Designing a minibinder against a DUF1257 domain-containing protein

Our target is a DUF1257 domain-containing protein: MSKFEELRTVLADERFLVEALRELGYSPEVSNEGMSLYGYLGDERPEKAHIVIRRRQLDSASNDIGFARDEGGVYRALISEYDRGIGFNDAWLGRVAQTYKERQTMTVAKSKGYRFLGRQVVETPAGKKVQLRFAVR

Our starting minibinder is: EKEKELTLIFEPSTKSGKGEFKLKIEIKYGDFKAIISHEFSLEKLLKVIDKLVEAETEEDFNEVIAELKQ

Co-folded model of the target and the binder:
């Protein structure tokens, strides 16, 4: 049975985290009260999270992936040793965080009336390099 | 009537989920051009953008850049 590891993040806004996960192709479940994570065999685990990517959206032997917020409202990622080994690691969390920040920046820019000029993405071995261009007065 | 052009360049990083991440801000305003490279929290990034939007002179932009290097 694979052990869940807790990985700290600085992500605090549920909306942008959920939007980031959806943009990356996941359909997370959300609950303010928390939900149990489930293991590879369908077993209910003691770990709970407020945002869960159910294992059927992952690899055939995956466990659920969770994001649990603390008292300060900041999320920790709950990712099994198995899932970290197949790619749900620090680099993957980096892609989630980058997408989160891109969407937050875009939302704030639009609310402030900045004129969006374009977005450019270059894939690199280390991840996406993303450029957001704005015109402001 | 001139506009400022701000380009936010999000660099690839394995550290983005752990806090600050490195980002370049390219600024173009008239003949003024600058590139700032810095590690930002999300909150710090938004505050810096607000200051860059309000800046009107090369001195204003240079003050923002100097503040980041502390």
């Amino acid at each position: 049975m694979s052990k869940f590891e807790e990985l700290r993040t600085v992500l605090a806004d549920e909306r942008f985290l959920v939007e980031a996960l959806r943009e990356l192709g996941y359909s997370p479940e959300v609950s303010n009260e928390g939900m149990s994570l489930y293991g590879y065999l369908g077993d209910e685990r003691p770990e709970k999270a407020h945002i869960v990517i159910r294992r059927r959206q992952l690899d055939s032997a995956s466990n659920d992936i969770g994001f649990a917020r603390d008292e300060g409202g900041v999320y920790r990622a709950l990712i099994s040793e198995y899932d970290r080994g197949i790619g749900f690691n620090d680099a993957w969390l980096g892609r989630v965080a980058q997408t989160y920040k891109e969407r937050q920046t875009m939302t704030v820019a639009k609310s402030k009336g900045y004129r969006f000029l374009g977005r450019q993405v270059v894939e690199t071995p280390a991840g996406k390099k993303v450029q957001l261009r704005f015109a402001v007065r | 009537e001139k506009e400022k052009e701000l380009t936010l360049i999000f660099e690839p990083s394995t550290k983005s989920g752990k806090g600050e991440f490195k980002l370049k801000i390219e600024i173009k305003y008239g003949d003024f051009k600058a590139i700032i490279s810095h590690e930002f929290s999300l909150e710090k990034l938004l505050k810096v953008i607000d200051k860059l939007v309000e800046a009107e002179t090369e001195e204003d932009f240079n003050e923002v850049i100097a503040e980041l290097k502390q």

Every structure here, and every verdict on whether a replacement helps, hurts or preserves binding, is computed rather than measured.

Step 1. The way I see it, L6T+K18L is a predicted loss for binding. L6, on the binder's first strand, pairs its backbone with target F134, whereas threonine pairs with and rests against target V136. Binder L8 also loses its packing against target F134, and binder F10 against target E102 and V130, suggesting that the strand slips. Loop position 18 only grazes target V10 either way. The starting design remains our parent sequence, the one we build on.

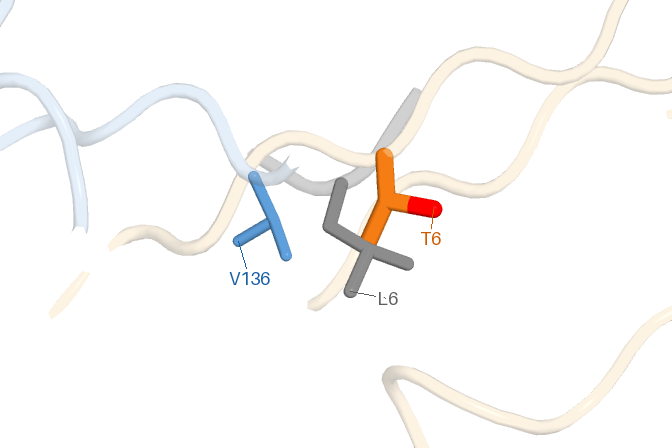
L6T beside target V136, with the old side chain gray, the new one orange and the target blue. These views use one predicted model apiece and draw its polar contacts as dashes; the text goes by what most predictions agree on, which may be fewer bonds.

Step 2. The L6E+L8K variant looks like a far worse binder than the parent sequence in the prediction. The two leucines pair their backbones with target F134 and L132, and L8 also leans on F134. The variant cannot be placed reliably, so we have no new contacts to read. I infer that charged side chains suit this hydrophobic stretch poorly.

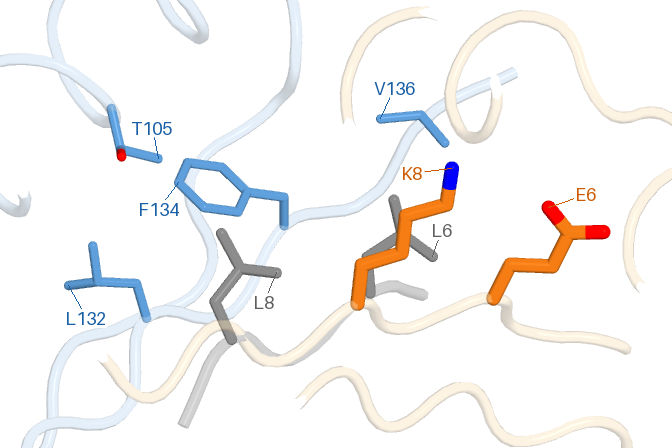
L6E+L8K laid onto the earlier pose, with target T105, L132, F134 and V136.

Step 3. By the model's reckoning, E1P+E20Y is about as good a binder as the parent sequence. Neither glutamate has a lasting contact with the target, nor does the proline, and the tyrosine on the second strand merely brushes target K101. Binder L6 picks up target V136, to no evident benefit. We keep the parent sequence.

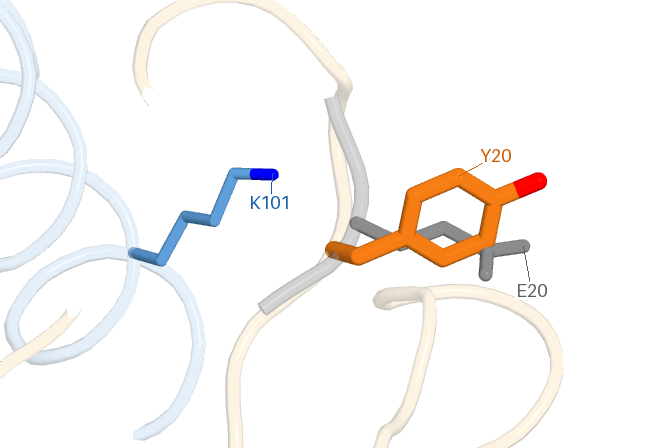
E20Y with target K101.

Step 4. Grafting L42G+I49L onto the parent sequence improves its predicted grip on the target. Both positions lie in the binder's first helix. L42 rests against target K101 and Q104, while glycine offers K101 a backbone hydrogen bond. Position 49 trades packing on target Y114 for a faint touch of T105. Elsewhere, binder F10 and F21 gain contacts with target Q98, and binder T7 with target Q131. Removing bulk may let the strands settle, though we cannot credit either replacement alone. We carry both forward.

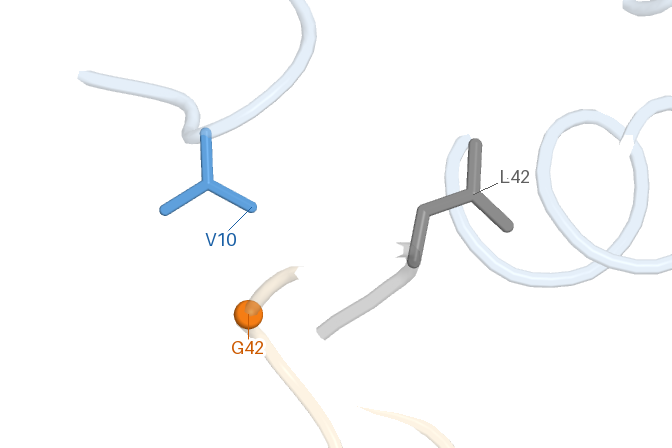
L42G with target V10, the old binder laid onto the new pose.

Step 5. As I read it, E5W+G19N is a loss for predicted binding. On the first strand, position 5 leaves target L117 for R133 and A135. The loop asparagine hydrogen-bonds to the backbone of target R8 and settles against D90 and L93, which glycine only skims. However, binder E3 loses its salt bridge to target R115, even as binder E1 gains one to target R137. These mixed changes do not clearly explain the loss, and we drop the pair.

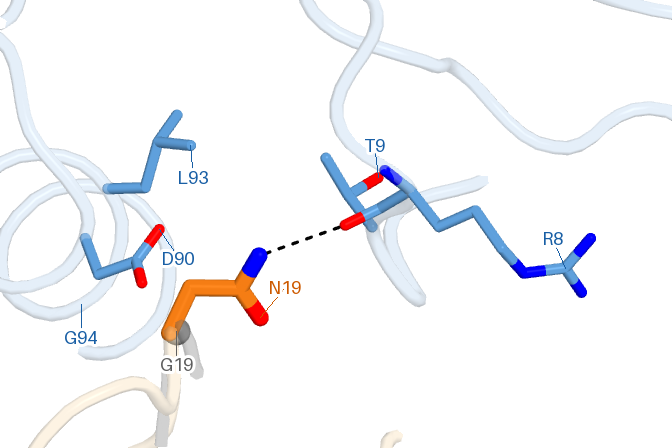
G19N with target R8, T9, D90, L93 and G94.

Step 6. The F10P+F21Y variant looks like a better binder than the parent sequence, as modelled. Proline, late in the first strand, retains the phenylalanine's packing against target K101, E102 and L132 but gives up backbone hydrogen bonds to Q98 and V130. On the second strand, the ring at 21 moves along the target helix from A97, Q98 and K101 to Q104 and V108. The pose shifts, bringing binder K4 and L6 against target V136, and binder L8 against target T105. This new seating may outweigh the lost bonds. Both replacements join the parent sequence.

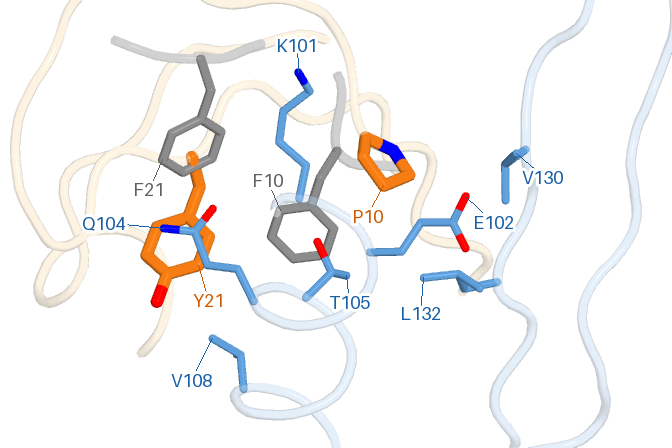
F10P+F21Y with target K101, E102, Q104, V108 and L132, the old binder laid onto the new pose.

Step 7. By the model's reckoning, E3W+K4Y is a much weaker binder than the parent sequence. Loop residue E3 forms a salt bridge with target R115, which tryptophan cannot do; it lies against target R133 instead. Tyrosine at 4 reaches target Y114, but its backbone partner switches from V136 to F134, and the binder adopts a different pose. Two bulky rings may push the strand out of register. We keep neither.

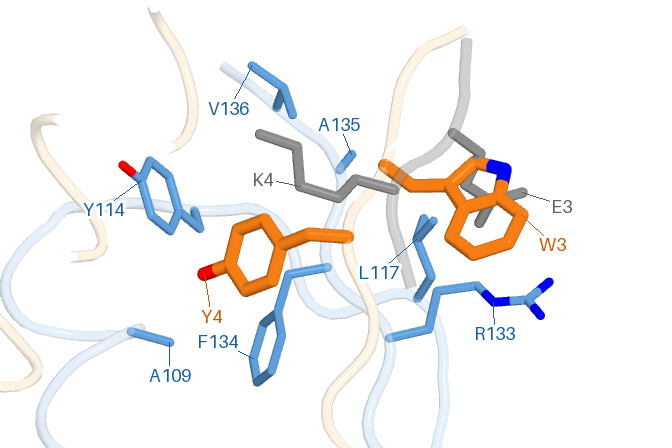
E3W+K4Y with target Y114, R133, F134 and V136, the old binder laid onto the new pose.

Step 8. Grafting E11G+S16N onto the parent sequence loosens its predicted grip. In the loop after the first strand, E11 forms a salt bridge with target K129, and S16 nestles against target V10 and V74. Glycine substitutes a backbone hydrogen bond to target K101, while asparagine finds no stable partner. Binder K18 also lets go of target D13. The loop seems less well anchored, and the parent sequence stands.

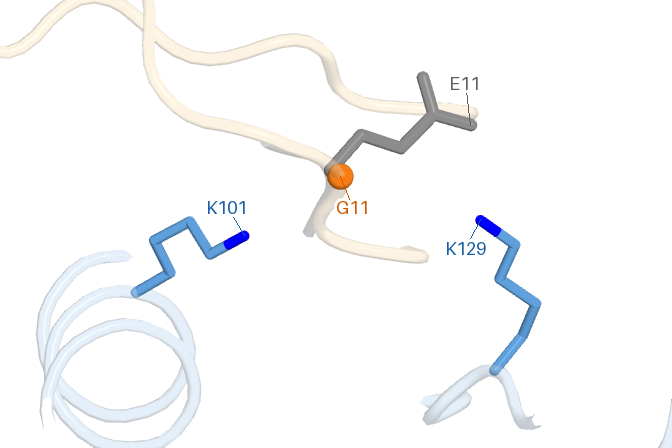
E11G with target K101 and K129.

Step 9. To my eye, K15I+Y21N is a large predicted loss for binding. Loop position 15 gives up only a glancing contact with target V10. Asparagine at 21 hydrogen-bonds to target Q104, but lacks the ring that covers Q104 and V108. Binder S16 and K18 lose their packing too. I suspect a polar bond is poor compensation for that broad surface, and we discard the pair.

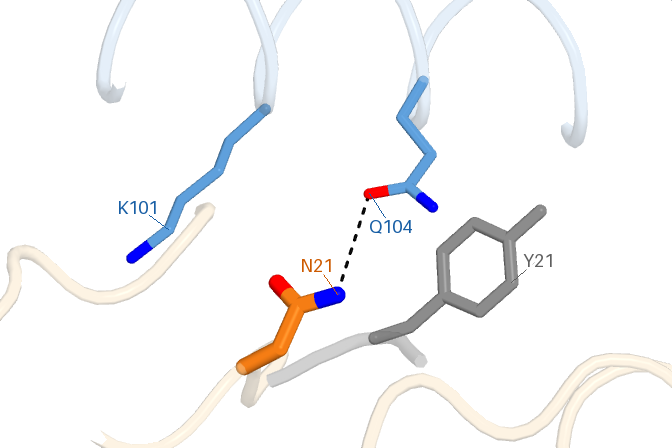
Y21N with target K101 and Q104, the old binder laid onto the new pose.

Step 10. In the prediction, K4N+Y21A looks like a far worse binder than the parent sequence. Asparagine at 4 preserves the backbone pairing with target V136 but loses the lysine's packing there. Alanine at 21 touches target K101 in place of Q104 and V108. Both side chains are shorter, so lost coverage at either site could be responsible. Neither is retained.

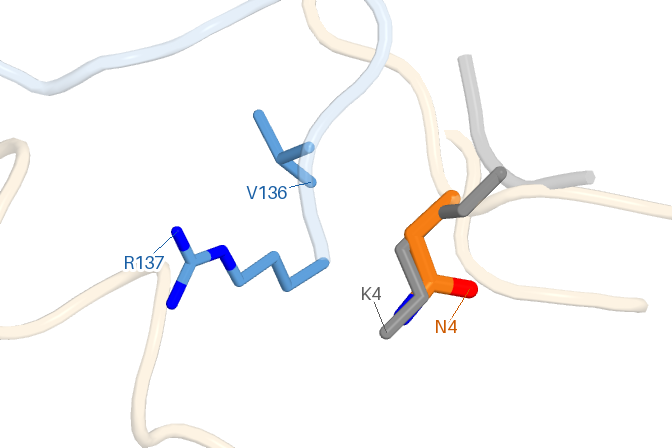
K4N with target V136 and R137.

Step 11. The model reckons I9V+L46P a weaker binder than the parent sequence. Valine sits against target Q131 just as isoleucine does. At 46, packing against target K112 gives way to a backbone hydrogen bond, and binder E5 loses target L117. Proline may strain the binder's helix, although this pair cannot establish that. The parent sequence is unchanged.

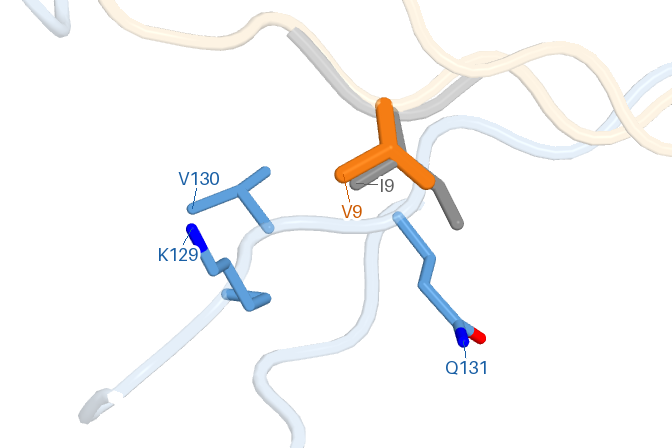
I9V with target K129, V130 and Q131.

Step 12. Adding I9K+L46Y to the parent sequence is predicted to loosen its grip. Lysine at 9 still lies against target Q131. Tyrosine at 46 keeps target K112, reaches V108 and hydrogen-bonds to S111 and K112, while binder P10 loses target E102. The contacts offer no clear explanation, a reminder that a busier interface need not be a better one. We set both aside.

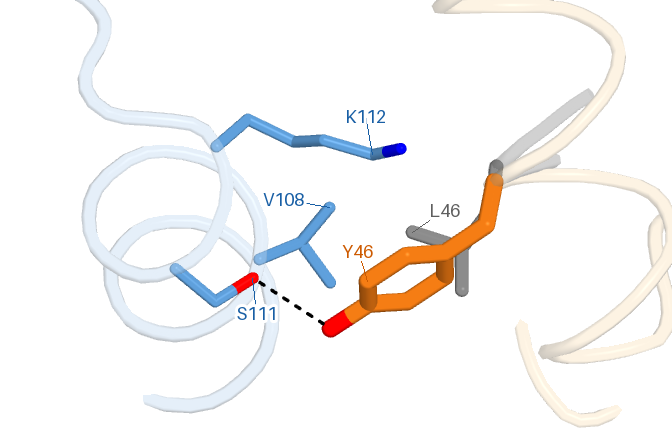
L46Y with target V108, S111 and K112.

Step 13. The way I see it, P10W+L46Y is a heavy loss for predicted binding. Tryptophan restores backbone pairing with target V130 and adds Q98 and T105, but leaves E102. Position 46 moves from target K112 to Q104 and V108. The pose shifts, and binder S16 and K18 come away from target V10, V74 and D13. L46Y also appears in the milder loss of step 12, which casts suspicion on tryptophan without isolating it. We adopt neither.

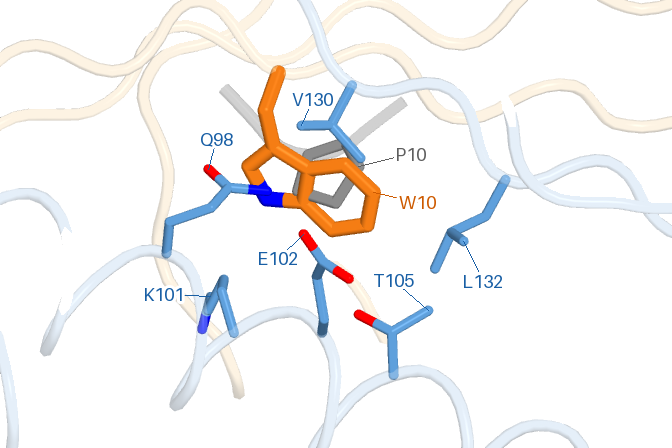
P10W with target Q98, K101, E102, T105, V130 and L132.

Step 14. As computed, P10N+S13M looks like a much poorer binder than the parent sequence. Asparagine recovers backbone hydrogen bonds to target Q98 and V130 but forfeits the proline's packing on E102 and L132. Loop position 13 swaps a light touch of target V10 for one of G94. Again the pose shifts and binder S16 and K18 lose their hold, so proline may help position that loop. We stay with the parent sequence.

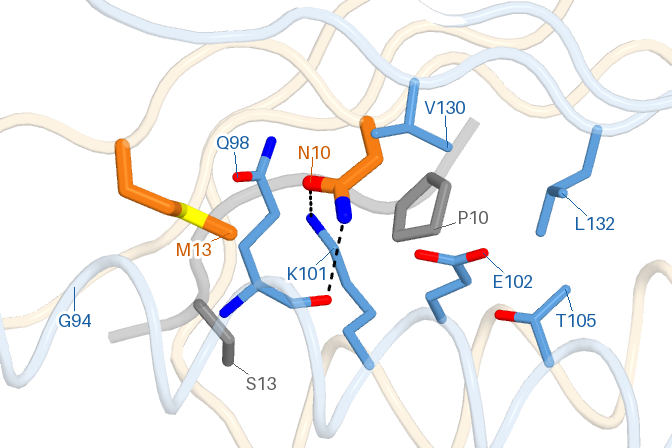
P10N+S13M with target G94, Q98, K101, E102, V130 and L132.

Step 15. By the model's reckoning, E5Y+G19D is a stronger binder than the parent sequence. Tyrosine gives up the glutamate's salt bridge to target R133 but spans L117 and A135, a nonpolar patch that plausibly suits a ring. Glycine at 19 scarcely meets target Q104, and aspartate has no steady partner. Binder L6 gains target Y114, and binder E56 forms a salt bridge with target R137. The direct contacts point toward tyrosine, but aspartate could contribute indirectly. We carry both forward.

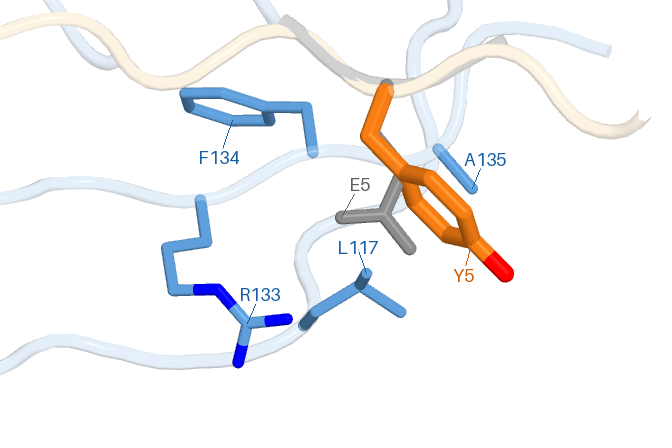
E5Y with target L117, R133, F134 and A135.

Step 16. Grafting Y21W+L23F onto the parent sequence greatly loosens its predicted grip. Tryptophan abandons target Q104 and V108 for V10, L11, A97 and K101. Further along the second strand, position 23 goes from grazing target T105 to leaning on K101. Binder P10 loses target E102 and L132, suggesting that the larger rings crowd it out of place. Both are dropped.

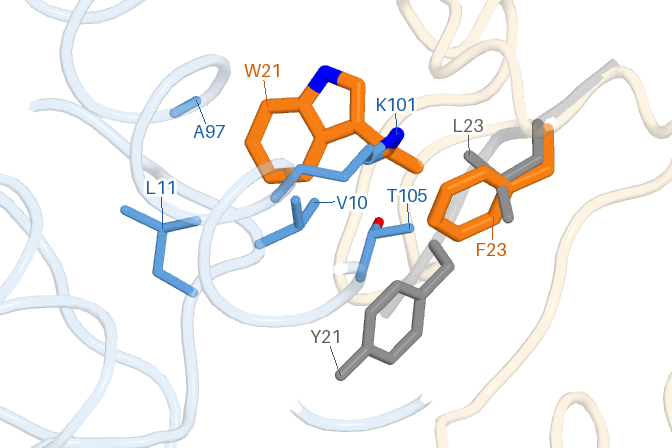
Y21W+L23F with target V10, L11, A97, K101 and T105, the old binder laid onto the new pose.

Step 17. I read K4N+L45I as a large loss for predicted binding. K4 pairs its backbone with target V136 and lies along V136 and R137, whereas asparagine hardly reaches that strand. In the binder's helix, position 45 loses target V108, and on the first strand Y5 slides from target L117 and A135 to R133. Removing lysine's positive charge from beside target R137 apparently cannot repay these losses. We keep the parent sequence.

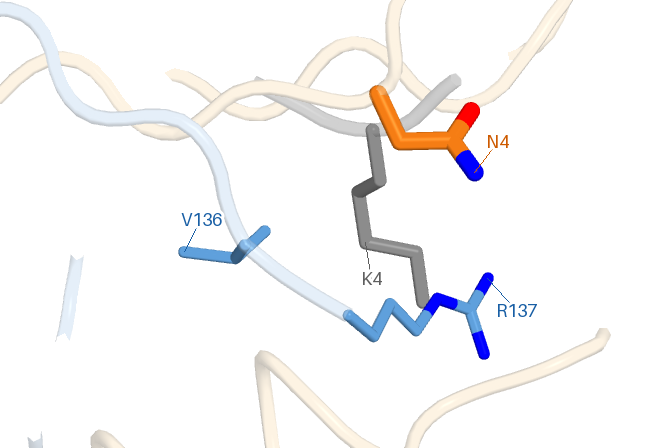
K4N with target V136 and R137.

The best design overall comes from step 15. It carries E5Y+F10P+G19D+F21Y+L42G+I49L, has a confidently modelled interface, and is predicted to bind far better than the start.

Its sequence is: EKEKYLTLIPEPSTKSGKDEYKLKIEIKYGDFKAIISHEFSGEKLLKVLDKLVEAETEEDFNEVIAELKQ

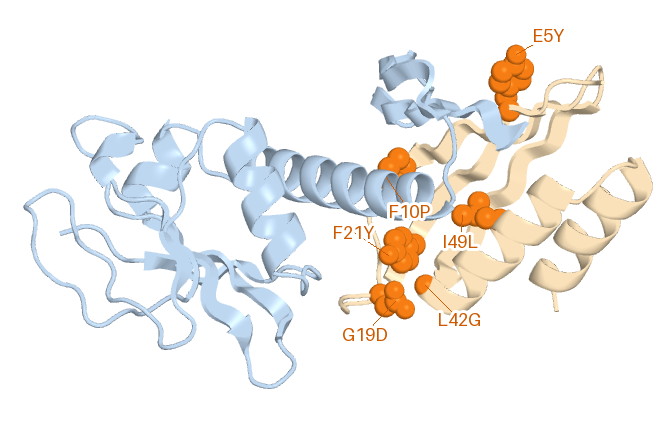
The final complex, with the target pale blue, the binder pale orange and side chains that differ from the start as orange spheres.

So what does this target want? The predictions favor a binder strand whose positions 4, 6 and 8 pair with the backbone of target V136, F134 and L132. They favor a long lysine at 4, hydrophobic leucines at 6 and 8, tyrosine at 5 over target L117 and A135, and a compact proline at 10 against target K101, E102 and L132.

Around that strand, they favor tyrosine at 21 against target Q104 and V108, an acid at 11 for target K129, and a small serine at 16 by target V10 and V74. In the preferred helix, glycine sits at 42, while aliphatic L45, L46, L49 and V53 cover target V108, K112, Y114 and V136. Binder D50 and E56 add salt bridges to target K112 and R137.

The predictions discourage charges at 6 and 8, bulky rings at 3 and 4 together, asparagine at 4, tryptophan or asparagine at 10, small residues or tryptophan at 21, and proline or tyrosine at 46. Because the replacements all come in pairs, each of these preferences is an inference, but together they favor preserving strand register and packing over collecting extra hydrogen bonds.